User: The target is the chi subunit of DNA polymerase III from Gammaproteobacteria, and the binder is a nanobody.

Target sequence: MAQINFYSLTQGDAESRLEVACRLAEKAFGLGHKIFIQVNDEQQRRQLDELLWLFKANSFIPHAIGNSGSELVEIDIKPSAVHQDVLINLSSGSCEQFQHYSRINEIVGPDKDSLDNGRRNYRFYKAQGFKPDTHKV

Starting design: QVQLVESGGGLVQAGDSLRLSCAASGRITSSSYMGWFRQAPGKERERVASINPDGSGTDYADSVKGRFTISRDNAKRTLYLQMNTLKPEDTAVYYCAAALNYSRIYWGQGTQVTVSS

Computed backbone of the complex, before any changes:
């Protein structure tokens, strides 16, 4: 019974989505949650990994590339293989494995393709019987 | 405008020490997170060391822990990497990196470090 949230960006660029993802991960980690961040491709995975690592010196948030649950914050292209508390979805697809998470955070916009993907994912969750919340960021 | 310029690379022998510097200009401030990455031929760029804005917190890749020391001088806007007990495996182009927030990393052009046996 996952809680579905959409964080909709109205301004900025694709890198603004990374900032939203990192701040959500930081908040959820501070609350003691296990977080999976799903990305589209290897370039996005590397960008996010490098960004989180630079900030690790102050936040001390451990993270890893992977989907096996070995760290409290994980990043991968493939869906999580295990239960985790929070999904942060930067990928274009909806989470078909929503039973693996207690909370799903969809980050959308500001570009048209990301907004279109977000609308499609919203309809997917609605069709599954969820009532997604929307937040403008 | 942000600019990062690395210096101090070169050819050294295994066991030697080398100190890299990165001069930062533009909007890089005492609020910036900074770090060193490296890329060996045919491999993906990998993390080396990071340092928080005031220099009080650091982190290191396991492969360099105990041998490398990251530091910064905010008055000079300069990031340092002291590399001791160098190994051939440390051979790479070393990149300075800086971020003000979670959205963008600024990269230098890199400096070559070559460690011969």
């Amino acid at each position: 019974m996952a809680q579905i949230n959409f964080y909709s960006l109205t301004q900025g660029d694709a890198e603004s989505r990374l900032e939203v993802a990192c701040r959500l991960a930081e908040k959820a980690f501070g609350l003691g949650h296990k977080i999976f961040i799903q990305v589209n491709d290897e370039q996005q995975r590397r960008q996010l990994d490098e960004l989180l690592w630079l900030f690790k010196a102050n936040s001390f948030i451990p993270h890893a590339i992977g989907n096996s649950g070995s760290e409290l914050v994980e990043i991968d292209i493939k869906p999580s293989a295990v239960h985790q508390d929070v999904l942060i979805n930067l990928s274009s697809g909806s989470c078909e494995q929503f039973q693996h998470y207690s909370r799903i955070n969809e980050i959308v916009g500001p570009d048209k393709d990301s907004l279109d993907n977000g609308r499609r994912n919203y309809r997917f969750y609605k069709a599954q019987g969820f009532k997604p919340d929307t937040h403008k960021v | 405008q942000v600019q990062l310029v690395e210096s101090g690379g070169g050819l050294v022998q295994a066991g030697d020490s080398l100190r890299l510097s990165c001069a930062a200009s533009g909007r890089i401030t005492s609020s910036s997170y900074m770090g060193w990455f490296r890329q060996a031929p045919g491999k993906e760029r990998e993390r080396v060391a990071s340092i928080n804005p005031d220099g009080s917190g650091t982190d290191y890749a396991d492969s360099v822990k105990g041998r490398f020391t990251i530091s910064r001088d905010n008055a000079k806007r300069t990031l340092y990497l002291q590399m001791n007990t160098l190994k051939p495996e440390d051979t790479a182009v070393y990149y300075c990196a800086a971020a003000l927030n979670y959205s963008r990393i600024y990269w230098g052009q890199g400096t070559q470090v070559t460690v011969s046996s």

How does this design sit?

Model: Mostly against helices. CDR3 lies along target E15, E19, L51 and F55, CDR1 and CDR2 meet the stretch from W53 to N58, and the framework covers E50 and W53. Numbering is sequential along each chain, not by an antibody scheme. Every structure and outcome here is computed, and none is measured.

User: What does the first mutation, Y to E at position 33 in CDR1, do? The tyrosine rests on target F55 and hydrogen-bonds to N58.

Model: It outperforms the start in silico and becomes the incumbent. Glutamate keeps the same contacts, so they don't explain the gain, though a slimmer side chain may fit more easily.

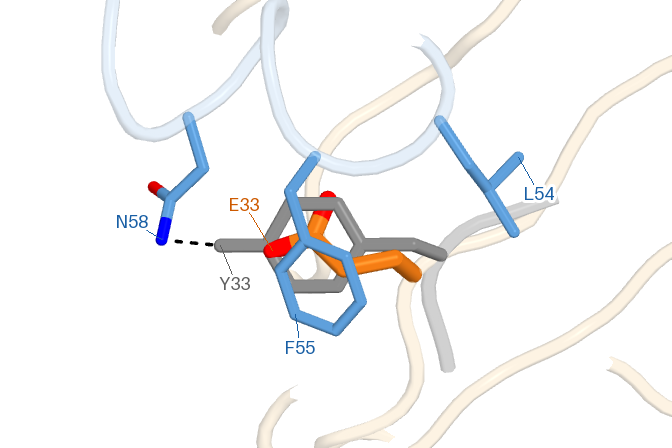
Y to E at position 33 beside target L54, F55 and N58, with the old side chain gray, the new one orange and target residues blue. Dashes in these pictures mark polar contacts in a single prediction; the text goes by what most predictions agree on, which may be fewer bonds.

User: In CDR3, Y102 lies against target E19, C22, R23 and F55 and hydrogen-bonds to E26. What about Y to R at position 102?

Model: The modelled interface deteriorates sharply, and no reliable pose emerges. Despite the nearby glutamates, this partly hydrophobic site probably accommodates a charge poorly.

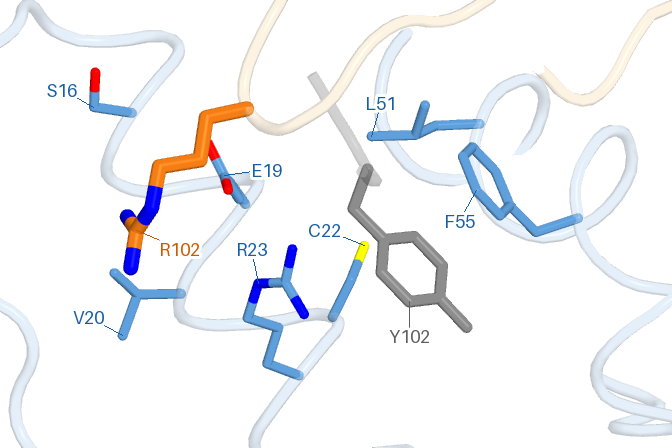
Y to R at position 102, overlaid on the incumbent's pose near target E19, C22 and F55.

User: And Y to L at position 102?

Model: Predicted binding is essentially unchanged, so tyrosine stays. Leucine loses target E26 but reaches F60 and makes a backbone hydrogen bond with E19, which may compensate.

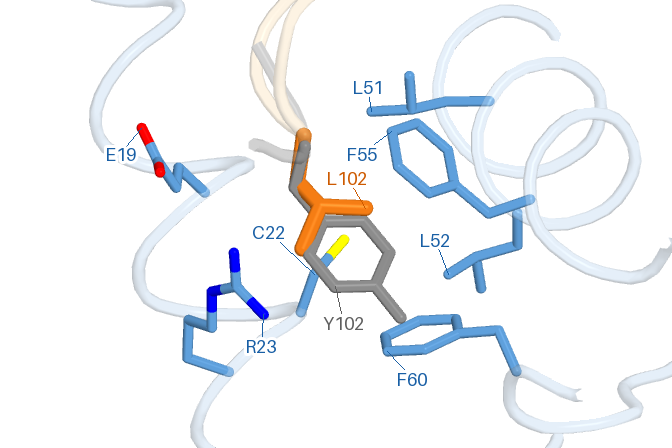
Y to L at position 102, with target E19, F55 and F60.

User: Y to N at position 102?

Model: It is a far poorer predicted binder, with no dependable placement. Asparagine is likely too small and polar to cover target C22 and F55.

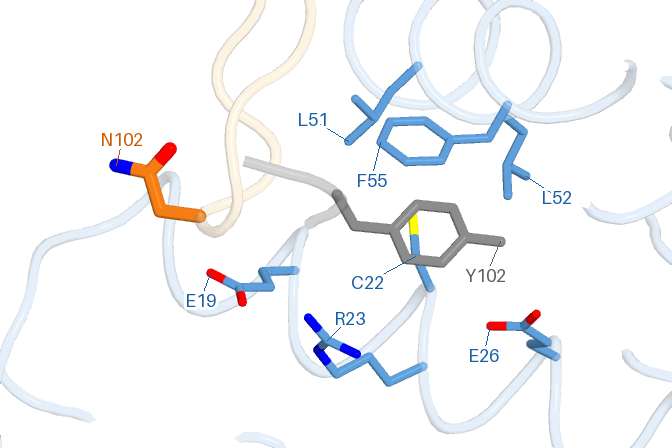
Y to N at position 102, overlaid on the incumbent's pose near target C22, E26 and F55.

User: The binder's G35 only grazes target L54. What follows from G to W at position 35?

Model: It underperforms badly in silico, leaving the pose uncertain. There is presumably no room for an indole ring.

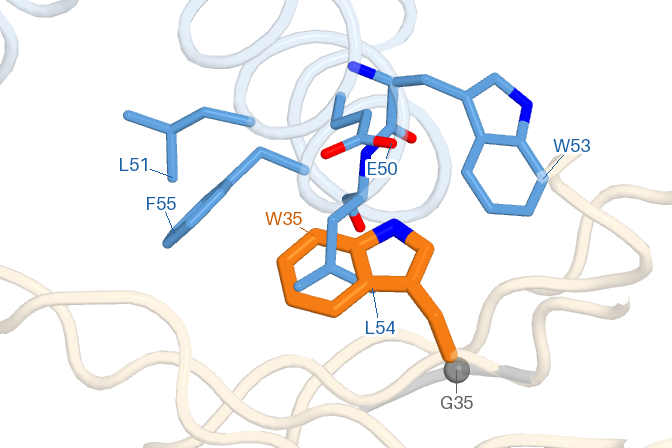
G to W at position 35, overlaid on the incumbent's pose near target W53 and L54.

User: Y to F at position 102 removes the hydroxyl that bonds to target E26. Does that matter?

Model: The mutation is predicted to destabilize the complex. The ring still meets E19, C22, E26 and F55, but the hydrogen bond is lost, apparently without the compensation leucine finds.

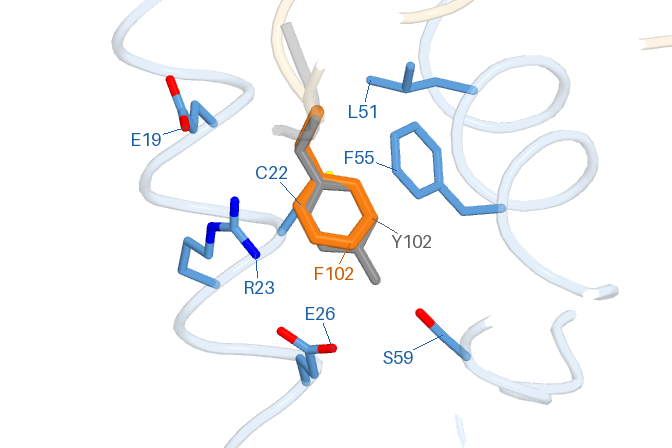
Y to F at position 102, with target C22, E26 and F55.

User: E to D at position 33 shortens the side chain touching target F55 and N58. With what result?

Model: The two perform about equally in silico, and glutamate remains. Aspartate touches both residues without hydrogen-bonding to N58, suggesting that this bond is dispensable.

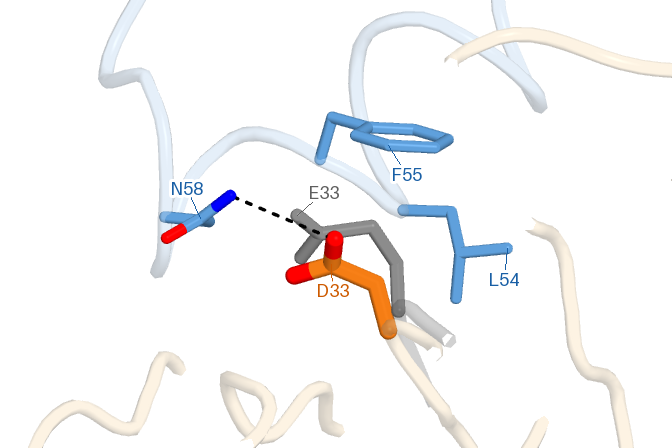
E to D at position 33, with target F55 and N58.

User: In CDR2, S50 sits against target W53 and L54. How does S to A at position 50 fare?

Model: The modelled interface improves, making this the incumbent. Alanine has the same neighbours and probably spares the cost of burying a hydroxyl against hydrophobic side chains.

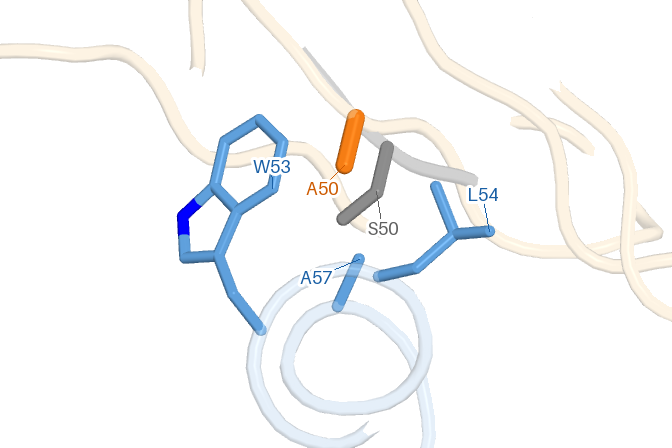
S to A at position 50, with target W53 and L54.

User: The next step combines M to W at position 34, N to L at 52, G to W at 57 and D to Y at 59. M34 brushes target L54, N52 meets A57 and N58, G57 skims A57, and D59 forms a salt bridge with K56.

Model: Together they underperform severely in silico, with no trustworthy pose. Added bulk and the missing salt bridge are plausible causes, but cannot be separated.

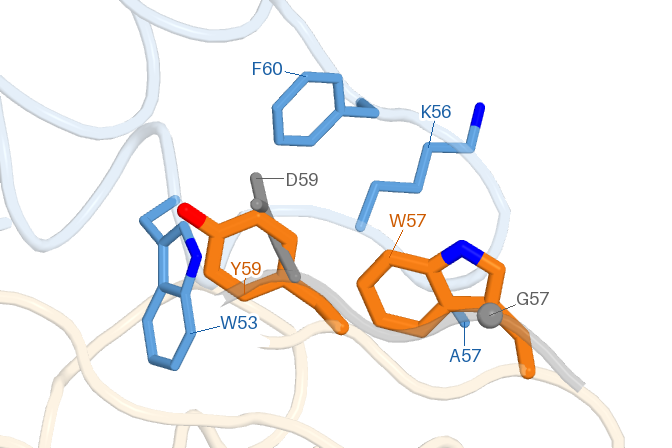
D to Y at position 59 and G to W at 57, with target W53, K56 and A57.

User: What about A to Y at position 50, T to V at 58, Y to F at 102 and I to H at 105? A50 touches target W53 and L54, T58 grazes A57, Y102 bonds to E26, and I105 lies on E50, L51 and L54.

Model: This is a much poorer predicted binder, and it has no settled pose. F102 already costs something alone; crowding at position 50 and polarity at 105 may add to that.

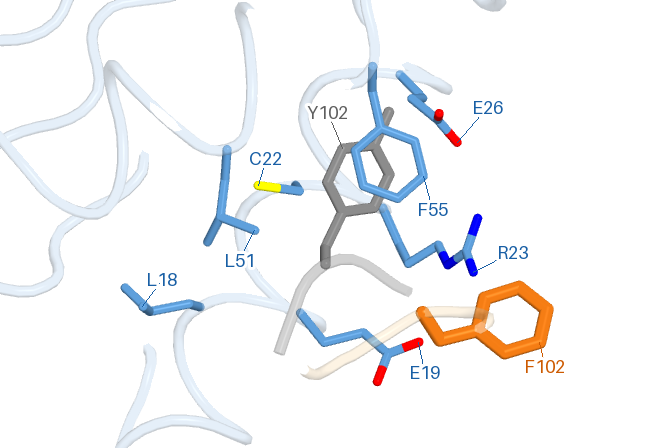
Y to F at position 102, overlaid on the incumbent's pose near target E26 and F55.

User: Now take E to V at position 33, N to S at 52, P to S at 53 and S to R at 103. The first three old residues all touch target N58, while S103 is only loosely near E15, S16 and E19.

Model: The set is predicted to stabilize the complex and becomes the incumbent. R103 forms salt bridges with target D13 and E15 and a hydrogen bond with S16. V33 adds contact with L54, S52 rests on A57, and S53 hydrogen-bonds to N58. Charge pairing with the acidic patch plausibly helps, although no mutation can be credited alone.

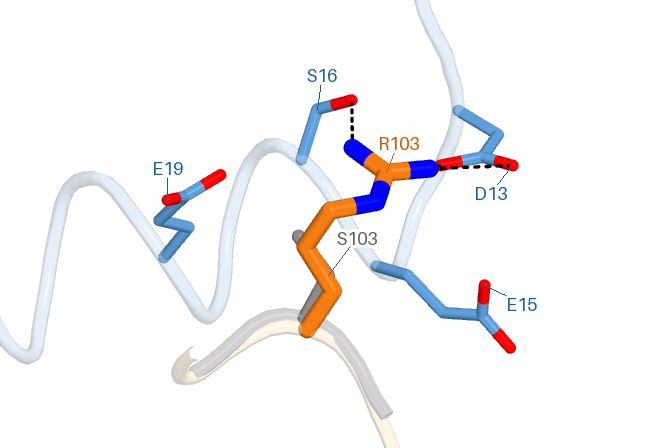
S to R at position 103, with target D13, E15, S16 and E19.

User: The binder's A98 hardly reaches target L54. What does A to V at position 98 do?

Model: The modelled interface deteriorates markedly. Valine gains no real contact, and the pose moves, pulling binder V33 off target F55 and N58. The branched side chain may disturb the base of CDR3.

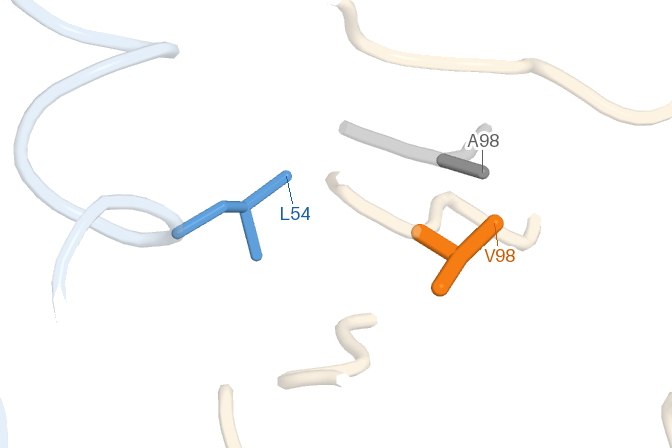
A to V at position 98, with target L54.

User: And D to E at position 59, where aspartate pairs with target K56 and hydrogen-bonds to W53?

Model: The prediction hardly moves, so aspartate is kept. Glutamate preserves the salt bridge and leans on W53 and A57, suggesting that charge matters more than length.

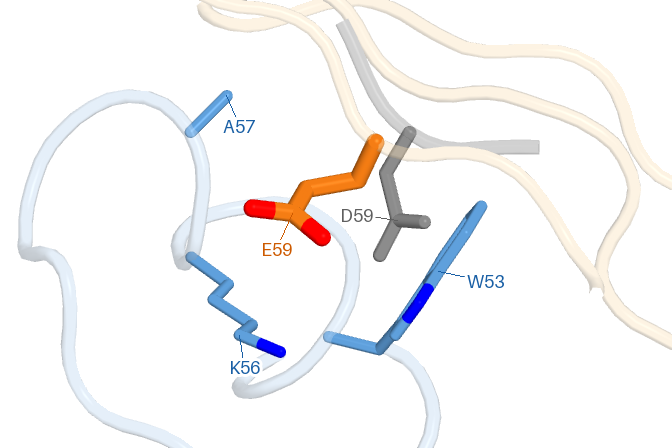
D to E at position 59, with target W53, K56 and A57.

User: How about G to P at position 57, A to L at 98, Y to F at 102 and I to K at 105? G57 and A98 skim target A57 and L54 respectively, Y102 bonds to E26, and I105 covers E50, L51 and L54.

Model: The combination underperforms in silico. The binder shifts: P57 meets target F60, L98 has no steady partner, F102 leaves E26, and K105 loses E50. Disrupted packing may be responsible, with no single cause isolated.

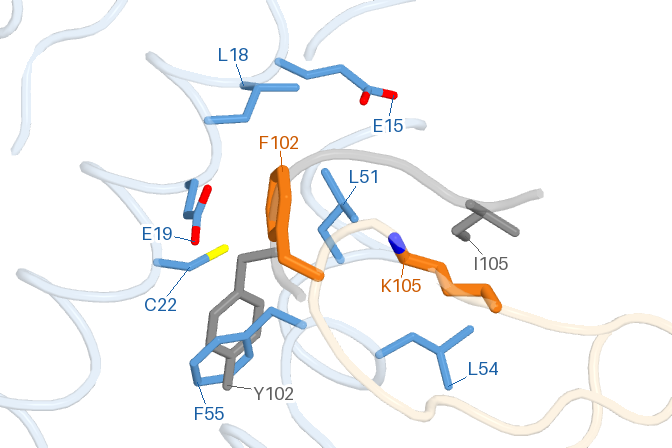
Y to F at position 102 and I to K at 105, with target E19, L51, L54 and F55.

User: Another step has A to F at position 50, I to F at 51, S to Q at 53 and Y to K at 102. A50 sits on target W53 and L54, I51 brushes A57, S53 bonds to N58, and Y102 spans C22, E26 and F55.

Model: It is predicted to destabilize the complex greatly, and no credible pose is found. Bulk in CDR2 or a charge at 102 could each contribute.

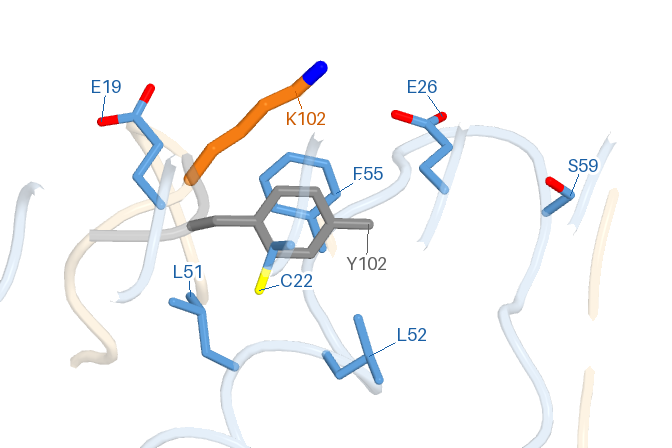
Y to K at position 102, with target C22, E26 and F55.

User: Then V to R at position 33, S to P at 52, Y to N at 102 and I to L at 105? V33 touches target L54, F55 and N58, S52 touches A57, and Y102 and I105 both lie on L51.

Model: The result is a far poorer predicted binder, in a displaced pose. R33 bonds to the target backbone at L54 and F55, P52 moves to N58 and F60, and L105 keeps isoleucine's partners. N102 retains only E19 and F55, and its earlier showing alone makes it a suspect.

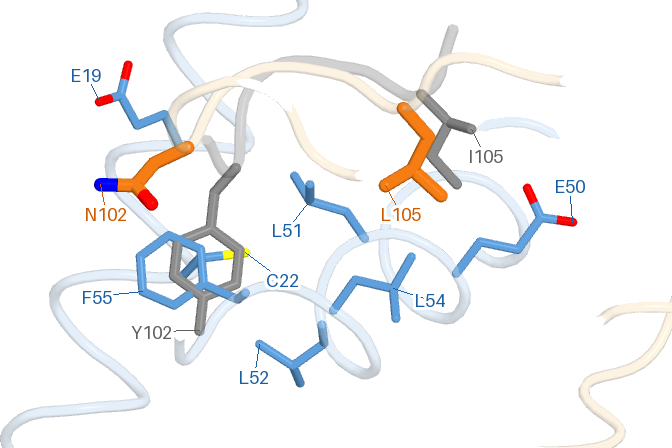
Y to N at position 102 and I to L at 105, with target E19, L51, L54 and F55.

User: What of V to F at position 33 alone, again beside target L54, F55 and N58?

Model: The modelled interface deteriorates substantially. Phenylalanine keeps F55 and N58 but loses L54. As with the original tyrosine, a ring seems less suitable here than a smaller side chain.

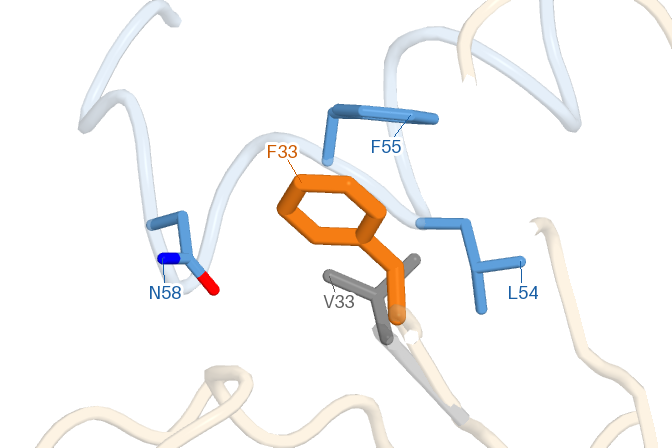
V to F at position 33, with target L54, F55 and N58.

User: Which design comes out best?

Model: The one carrying V33, A50, S52, S53 and R103. It far outperforms the start in silico, and its interface is modelled with confidence.

Final design: QVQLVESGGGLVQAGDSLRLSCAASGRITSSSVMGWFRQAPGKERERVAAISSDGSGTDYADSVKGRFTISRDNAKRTLYLQMNTLKPEDTAVYYCAAALNYRRIYWGQGTQVTVSS

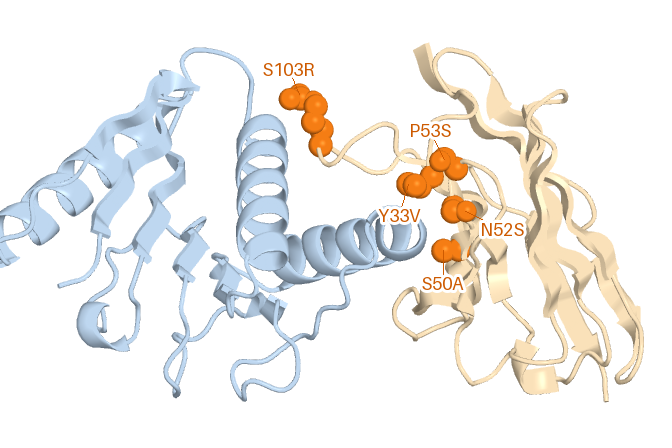
The final complex, with the target pale blue, the binder pale orange and side chains that differ from the start as orange spheres.

User: So what does this target want from a binder?

Model: The predictions favor close cover of target L51, W53, L54 and F55, using compact side chains at binder positions 33 and 50, with F37 and I105 alongside. Position 102 suits tyrosine, which reaches target E26, or leucine about equally.

Around that core, they favor complementary charges: binder R103 and R104 by target D13 and E15, R45 by E50, R47 by D49, and either acidic residue at 59 opposite K56. Serines at binder 52 and 53 fit beside target A57 and N58, though their contribution, like that of R103, is never isolated.

They disfavor arginine, asparagine or phenylalanine at 102, aromatic rings at 33, and extra bulk at 35 or 98, where slight contact with the target does not seem to mean spare room.